The surface this nanobody covers on its target, a MoaD/ThiS family protein from Candidatus Yanofskybacteria, consists of a short helix bearing leucines and lysines, the loop that follows it, and a second, acidic loop. All structures and outcomes here are computed, with binding judged from predicted interfaces rather than measured.

Target sequence: METEKPKDRNPSTKELEHTVTIGGKPEKVSLEPGARLSDLLKKFLKTHPGLNLAGHSILLNSRLINHHEGELKENPILVQPSTVTIAPRLSGG

Starting nanobody: DVQLQESGGGLVQAGGSLRLSCAASGSVDDFLLMGWWRQAPGKEREFVARIDVGGATTLADSVKGRFTISIDSAENTLALQMNRLKPEDTAVYYCFAFDSGTYWGQGTQVTVSS

A model of the two together, with the target as the first chain:
């Protein structure tokens, strides 16, 4: 049964299930409440060696998150199940 | 909370090599990104190289083919191998790490004489 029960709520013990999509292929990533976008990306990248974020755009719930010279321009806490899209960057240089 | 300390800077002749190291108080394998920026006198700080937790590297065009960035997990350090140095590489080199925020070292001077 997928309904919430008291055992899942105390305190901040229930993981949030996020989705990372690259090339149209969704993958689930579970993190503790209070985790940040950077934590999600770390977990995802550990299972995707060779993926270079520098060549990709990152969208959080369809909003562009710039990463600039090695850091995310913003790094929000993921307070709800979120969708992250990693898409090839269309850099014209 | 996180402390970064660079070492290995110095004076070297053009065409020479130098290896920078960055020691971190936290595990180097736990940051989303680590890397190097540099600042020459009178110039804006400039990106040099980064390595992400998945091992992918990115280097600035001005240093590609000459510099190599790596993580030594056993020694808990980030390294920058700098080969075929040019006077234009003269700068203070800063280690950085990113996780929940950005952390910077104090910098180490690299001077390349002609």

Numbering runs sequentially along each chain, not by an antibody scheme. In the starting model, the binder's Leu32 and Val53 lie against the target helix, while its Asp99 forms a salt bridge with target Lys42. Its Leu33, Phe98 and Thr102 meet the acidic loop at target residues Gly70 to Leu72. Each mutant carries one replacement and is compared with the working design, the best so far.

We begin with D52W in CDR2, where the binder's aspartate only grazes target Leu45, Leu51, Asn52 and Leu53. The change increases the predicted affinity, and this mutant becomes the working design. Trp52 packs against target Leu45, Asn52 and Ala54, although hydrogen bonds to target Asn52, Glu71 and Asn75 are lost elsewhere. A broad indole ring probably covers this partly hydrophobic patch better than a small carboxylate can.

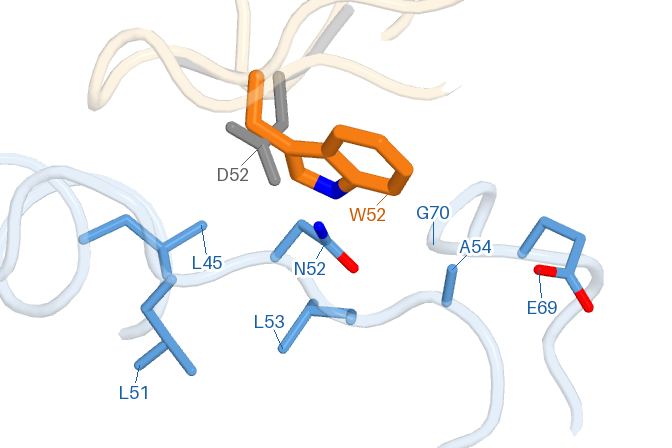
D52W beside target Leu45, Asn52, Leu53 and Ala54, with the old side chain gray, the new one orange and target residues blue. Here and below, any dashes link polar atoms that lie close in one sampled model; a bond that most other predictions lack is treated as absent in the text.

L32D alters a CDR1 leucine that rests on target Leu41 and Lys42. It yields a far looser predicted binder and is dropped. The model cannot place this mutant with confidence. Despite the nearby lysine, the likely cost is burying a charge where leucine supplied a nonpolar surface.

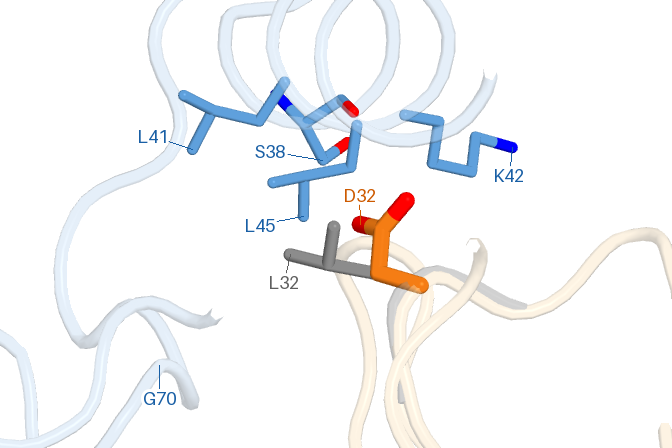
L32D, overlaid on the working design's pose, near target Leu41, Lys42 and Leu45.

In CDR3, F98P removes a ring that lies against target Glu71 and Leu72. With proline in place, the target is predicted to be engaged less well, so Phe98 stays. Proline keeps the Glu71 contact but loses Leu72, which the binder's Leu32 now touches. Its short reach, and perhaps its constraint on the backbone, could explain the decline.

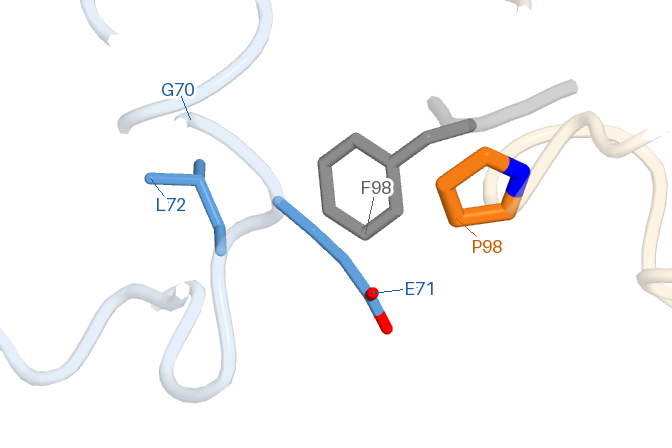
F98P beside target Gly70, Glu71 and Leu72.

G54R adds a long, charged side chain in CDR2, where glycine lightly brushes target Leu45, Lys46, Pro49 and Gly50. Should it be adopted, the target is expected to be held far more weakly, so glycine remains. No reliable pose emerges. There may be little room at the end of the target helix, or this binder turn may need glycine's backbone freedom.

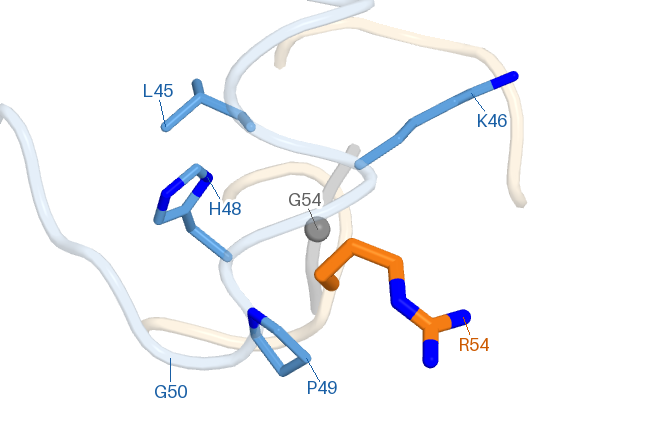
G54R near target Leu45, Lys46, Pro49 and Gly50.

F98D returns to the phenylalanine packed on target Glu71 and Leu72. The change sharply decreases the predicted affinity and is set aside. The complex has no trustworthy arrangement, but aspartate would plausibly both give up the nonpolar contact with Leu72 and repel Glu71.

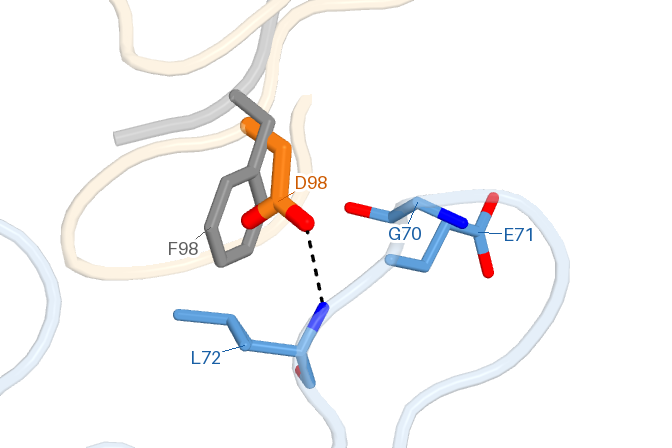
F98D beside target Gly70, Glu71 and Leu72.

F31Q replaces a CDR1 phenylalanine that makes only glancing contact with target Lys42. It yields a looser binder in the prediction and is not kept. Glutamine touches Lys42 just as lightly. Elsewhere, binder Arg50 gains a salt bridge to target Glu69, while binder Leu33 leaves Glu71. These shifts do not readily explain the loss; the phenylalanine may help shape CDR1.

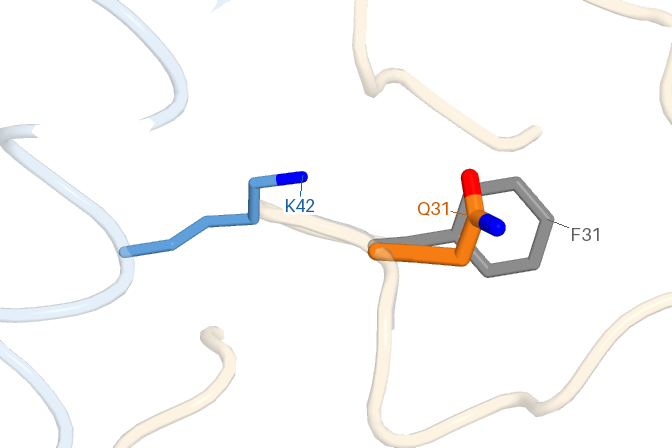
F31Q beside target Lys42.

Nearby in CDR1, D29W changes an aspartate that just reaches target Lys46. With tryptophan there, the modelled target is engaged about as well as before, and the working design keeps Asp29. The new ring is equally marginal to the interface, so its bulk apparently buys nothing.

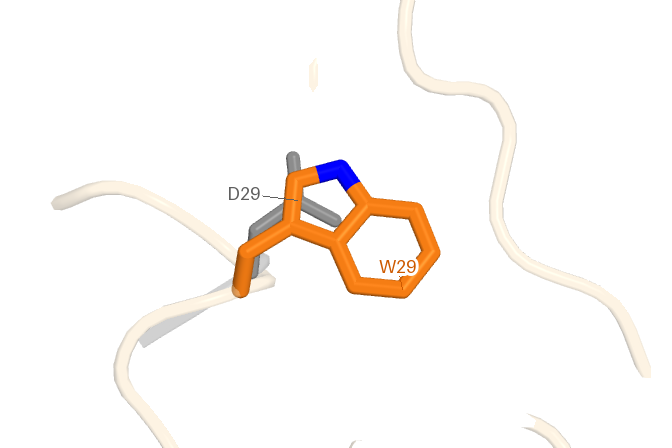
D29W, with no target residue close enough to be drawn.

S100L enlarges a CDR3 serine that skims target Asn75. Were it adopted, the predicted hold on the target would be much weaker, so serine stays. Leucine brushes target Arg36, Ser38 and Asn75 without packing firmly, and the contacts elsewhere shift as they did with F31Q. A bulky hydrocarbon seems poorly matched to this polar rim, though the contacts hardly account for so large a loss.

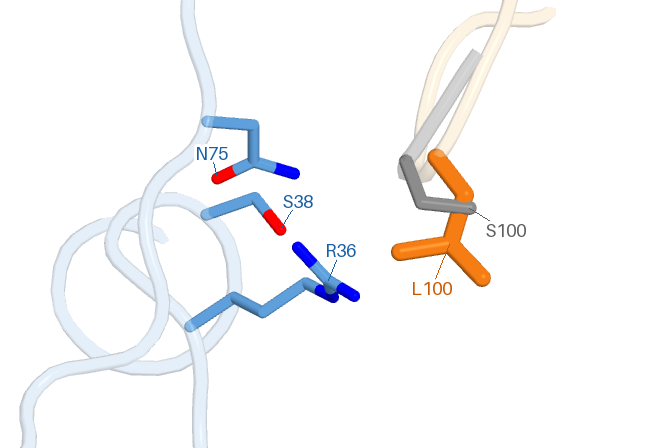
S100L beside target Arg36, Ser38 and Asn75.

L32I substitutes an isomer for the binder leucine seated on target Leu41 and Lys42. The computed affinity decreases, and Leu32 is retained. Isoleucine makes only light contact with target Ser38, Leu41, Lys42 and Leu45. Taken with the aspartate result, this suggests that the site needs both a nonpolar side chain and the right shape, with branching next to the backbone spoiling the fit.

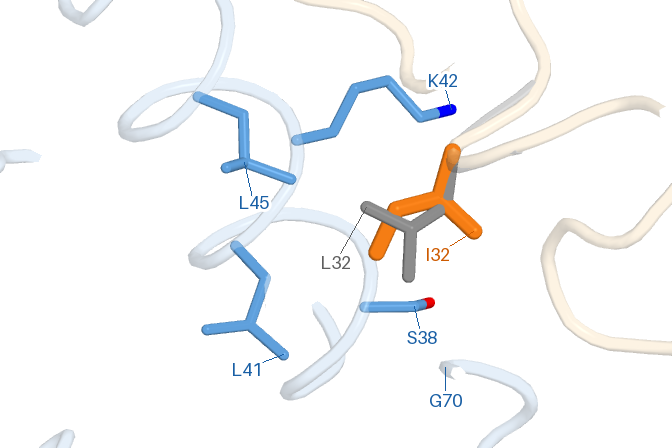
L32I beside target Ser38, Leu41, Lys42 and Leu45.

F31I puts an aliphatic side chain in place of the CDR1 ring that grazes target Lys42. It yields a much looser predicted binder and is discarded. Its position on the target is uncertain. Since neither glutamine nor isoleucine serves, the aromatic ring itself may support the loop.

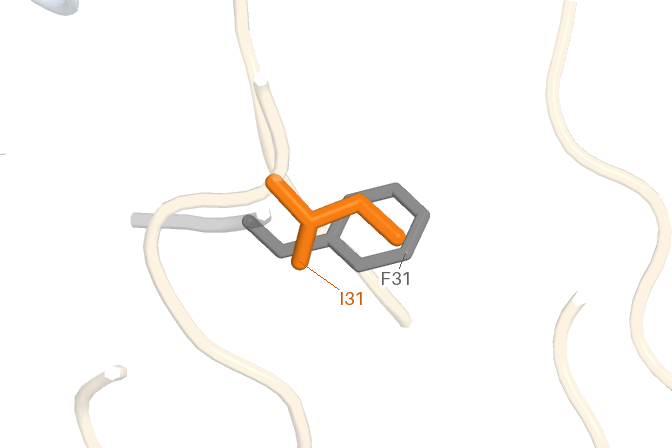
F31I, overlaid on the working design's pose, with no target residue near enough to be drawn.

D29Y tries another aromatic residue at the binder aspartate on the fringe of target Lys46. With tyrosine in place, predicted engagement is far worse, and Asp29 remains. The model settles on no convincing pose. Because tryptophan was tolerated, neither bulk nor the loss of charge is a sufficient reason, and the contacts leave this result unexplained.

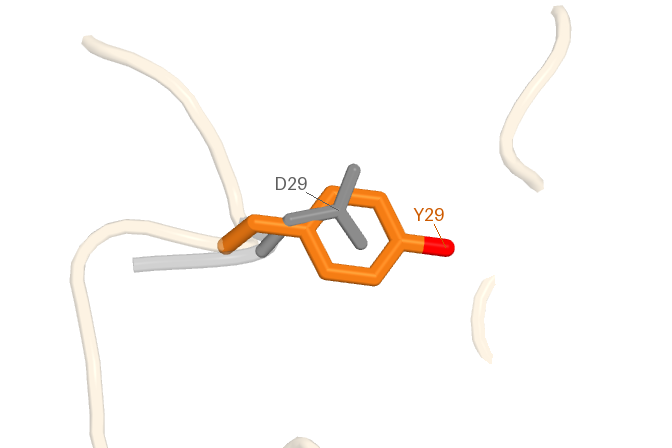
D29Y, overlaid on the working design's pose, with no target residue in drawing range.

L33N makes a polar residue of the CDR1 leucine lying on target Gly70 and Glu71. On adopting it, the target is predicted to be held more tightly, so it joins D52W in the working design. Asn33 still packs on Gly70 and now hydrogen bonds to its backbone. Binder Asp30 also gains a salt bridge to target Lys46, Leu32 reaches target Leu72, and Arg50 bonds to the backbone of target Glu69, while Trp52 gives up packing on Asn52 and Ala54. Glycine leaves its main chain accessible, which probably favors a compact polar partner.

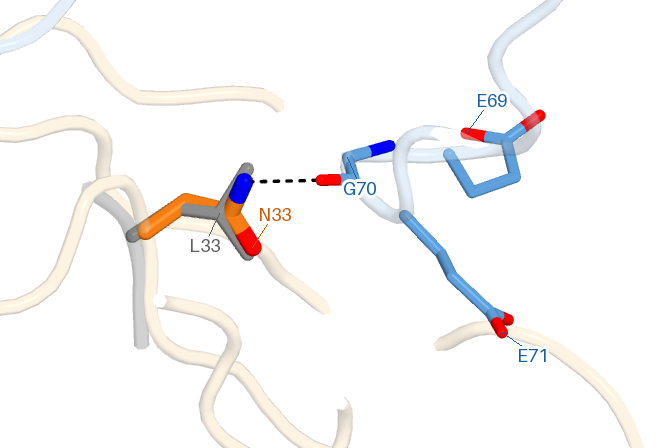
L33N beside target Glu69, Gly70 and Glu71.

W52S shrinks the binder tryptophan, which in the current model packs on target Leu45, Leu53 and Gly70 and hydrogen bonds to Asn52. The change greatly decreases the predicted affinity, so Trp52 stays. No dependable pose is found. Serine, like the original aspartate, is presumably too small to span this patch.

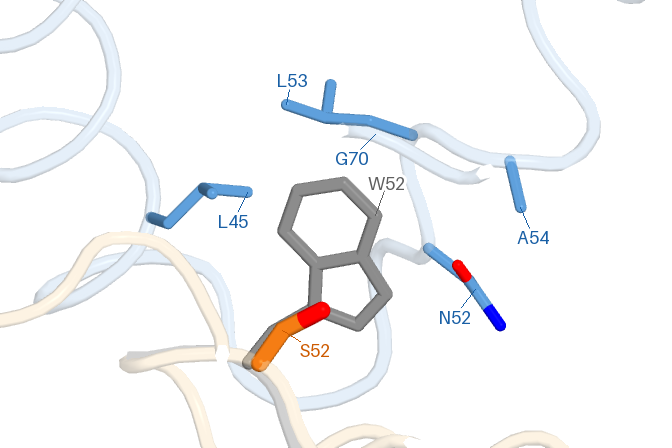
W52S near target Leu45, Asn52, Leu53, Ala54 and Gly70.

G54V alters the CDR2 glycine, whose backbone now hydrogen bonds to that of target Gly50. It yields a far looser binder by prediction and is rejected. As with arginine, the model cannot seat the mutant confidently. Such different side chains faring alike points to a need for glycine's small size or flexibility.

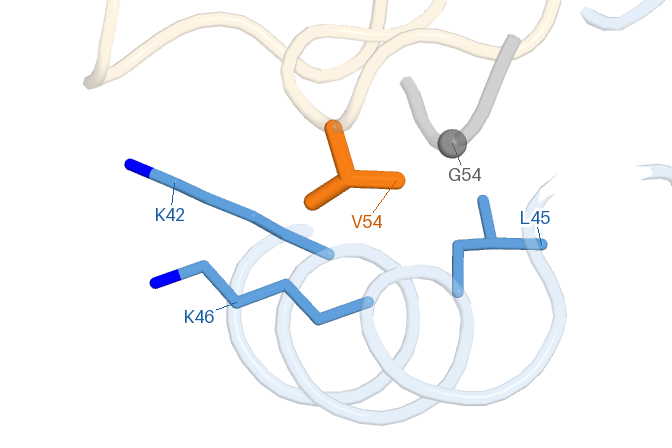
G54V near target Lys42, Leu45 and Lys46.

F31Q comes up again, now alongside Asn33, with the binder phenylalanine still only brushing target Lys42. With glutamine in place, the target is predicted to be engaged far less well, and Phe31 is kept. This time the pose itself is in doubt. The larger penalty shows that background can matter, and the direction again fits a role for the ring in supporting CDR1.

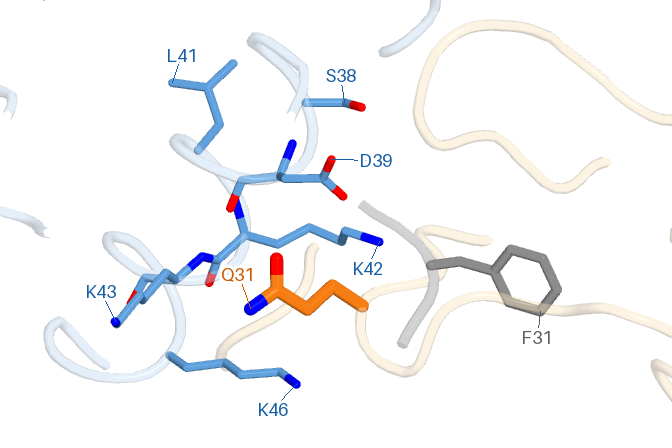
F31Q, overlaid on the working design's pose, near target Asp39, Lys42, Lys43 and Lys46.

T102S removes a methyl group from a CDR3 threonine that hydrogen bonds to target Glu71. With this replacement adopted, the predicted hold is much tighter, and it enters the working design. Ser102 keeps the hydrogen bond and also packs against Glu71. Binder Arg50 and Phe96 settle onto target Gly70, and Trp52 trades packing on Gly70 for Asn52, while Arg50 loses a salt bridge to Glu69. The smaller side chain may let the acidic loop nestle closer, though these modest shifts only partly explain so large a gain.

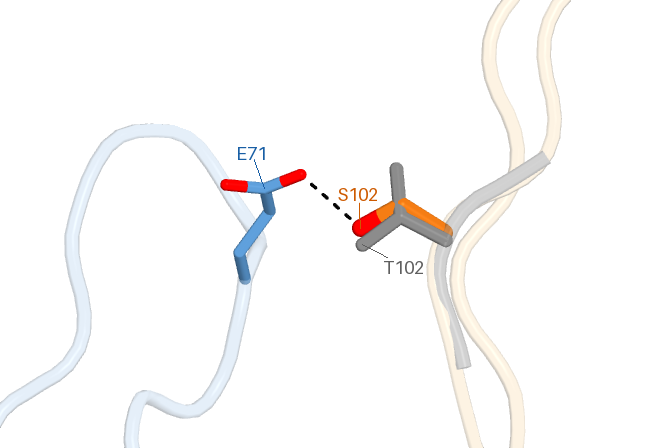
T102S beside target Glu71.

F98M puts a flexible chain in place of the CDR3 ring, now packed on target Gly70, Glu71 and Leu72. The change leaves the predicted affinity about the same, so Phe98 is retained. Methionine packs on target Glu71, Leu72 and Asn75; binder Arg50 regains its salt bridge to Glu69, but it and Phe96 lose their packing on Gly70. Set against proline and aspartate, this suggests that nonpolar reach matters here more than aromaticity.

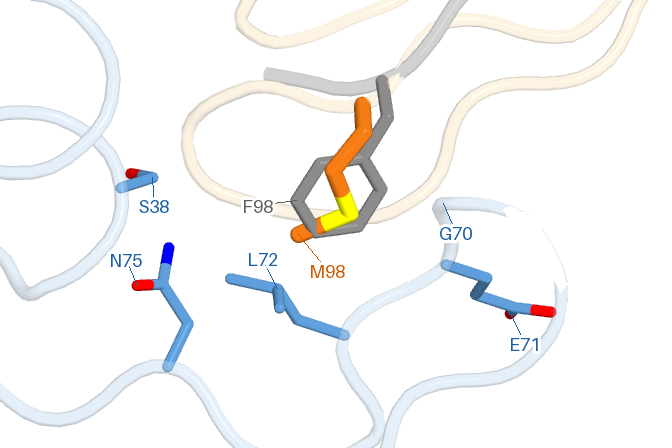
F98M beside target Gly70, Glu71, Leu72 and Asn75.

The best design overall carries L33N, D52W and T102S. It has a confidently modelled interface and is predicted to bind far better than the starting nanobody.

Final sequence: DVQLQESGGGLVQAGGSLRLSCAASGSVDDFLNMGWWRQAPGKEREFVARIWVGGATTLADSVKGRFTISIDSAENTLALQMNRLKPEDTAVYYCFAFDSGSYWGQGTQVTVSS

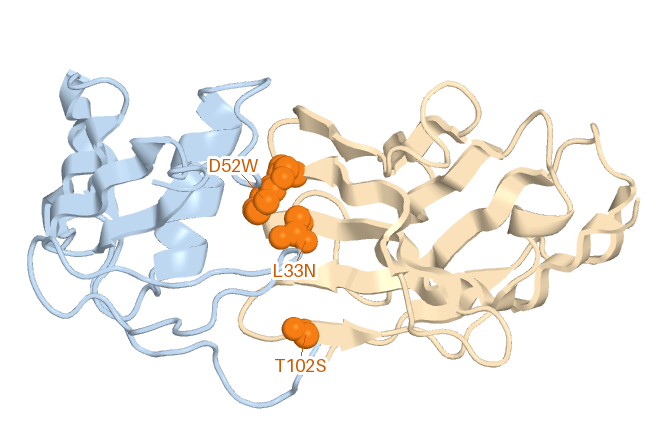
The final complex, with the target pale blue, the binder pale orange and the side chains that differ from the start as orange spheres.

Against the target helix and the loop after it, the predictions favor well-fitted nonpolar contacts: binder Leu32 on target Leu41 and Lys42, and a large Trp52 across target Leu45, Asn52 and Leu53. Binder Val53 packs on the helix too, and Asp30 and Asp99 pair with target Lys46 and Lys42, though these positions were never varied. At the acidic loop, the models prefer compact hydrogen-bonding side chains, Asn33 for the backbone of target Gly70 and Ser102 for Glu71, together with a long nonpolar residue at binder position 98, phenylalanine or methionine, to reach target Leu72.

They also favor keeping the binder's Gly54, Ser100 and Phe31, the last despite its slight contact with the target, and show no benefit from aromatics at position 29. The replacements to avoid, by these predictions, are aspartate at 32 or 98, isoleucine at 32, proline at 98, a small polar residue at 52, and added bulk at 54 or 100.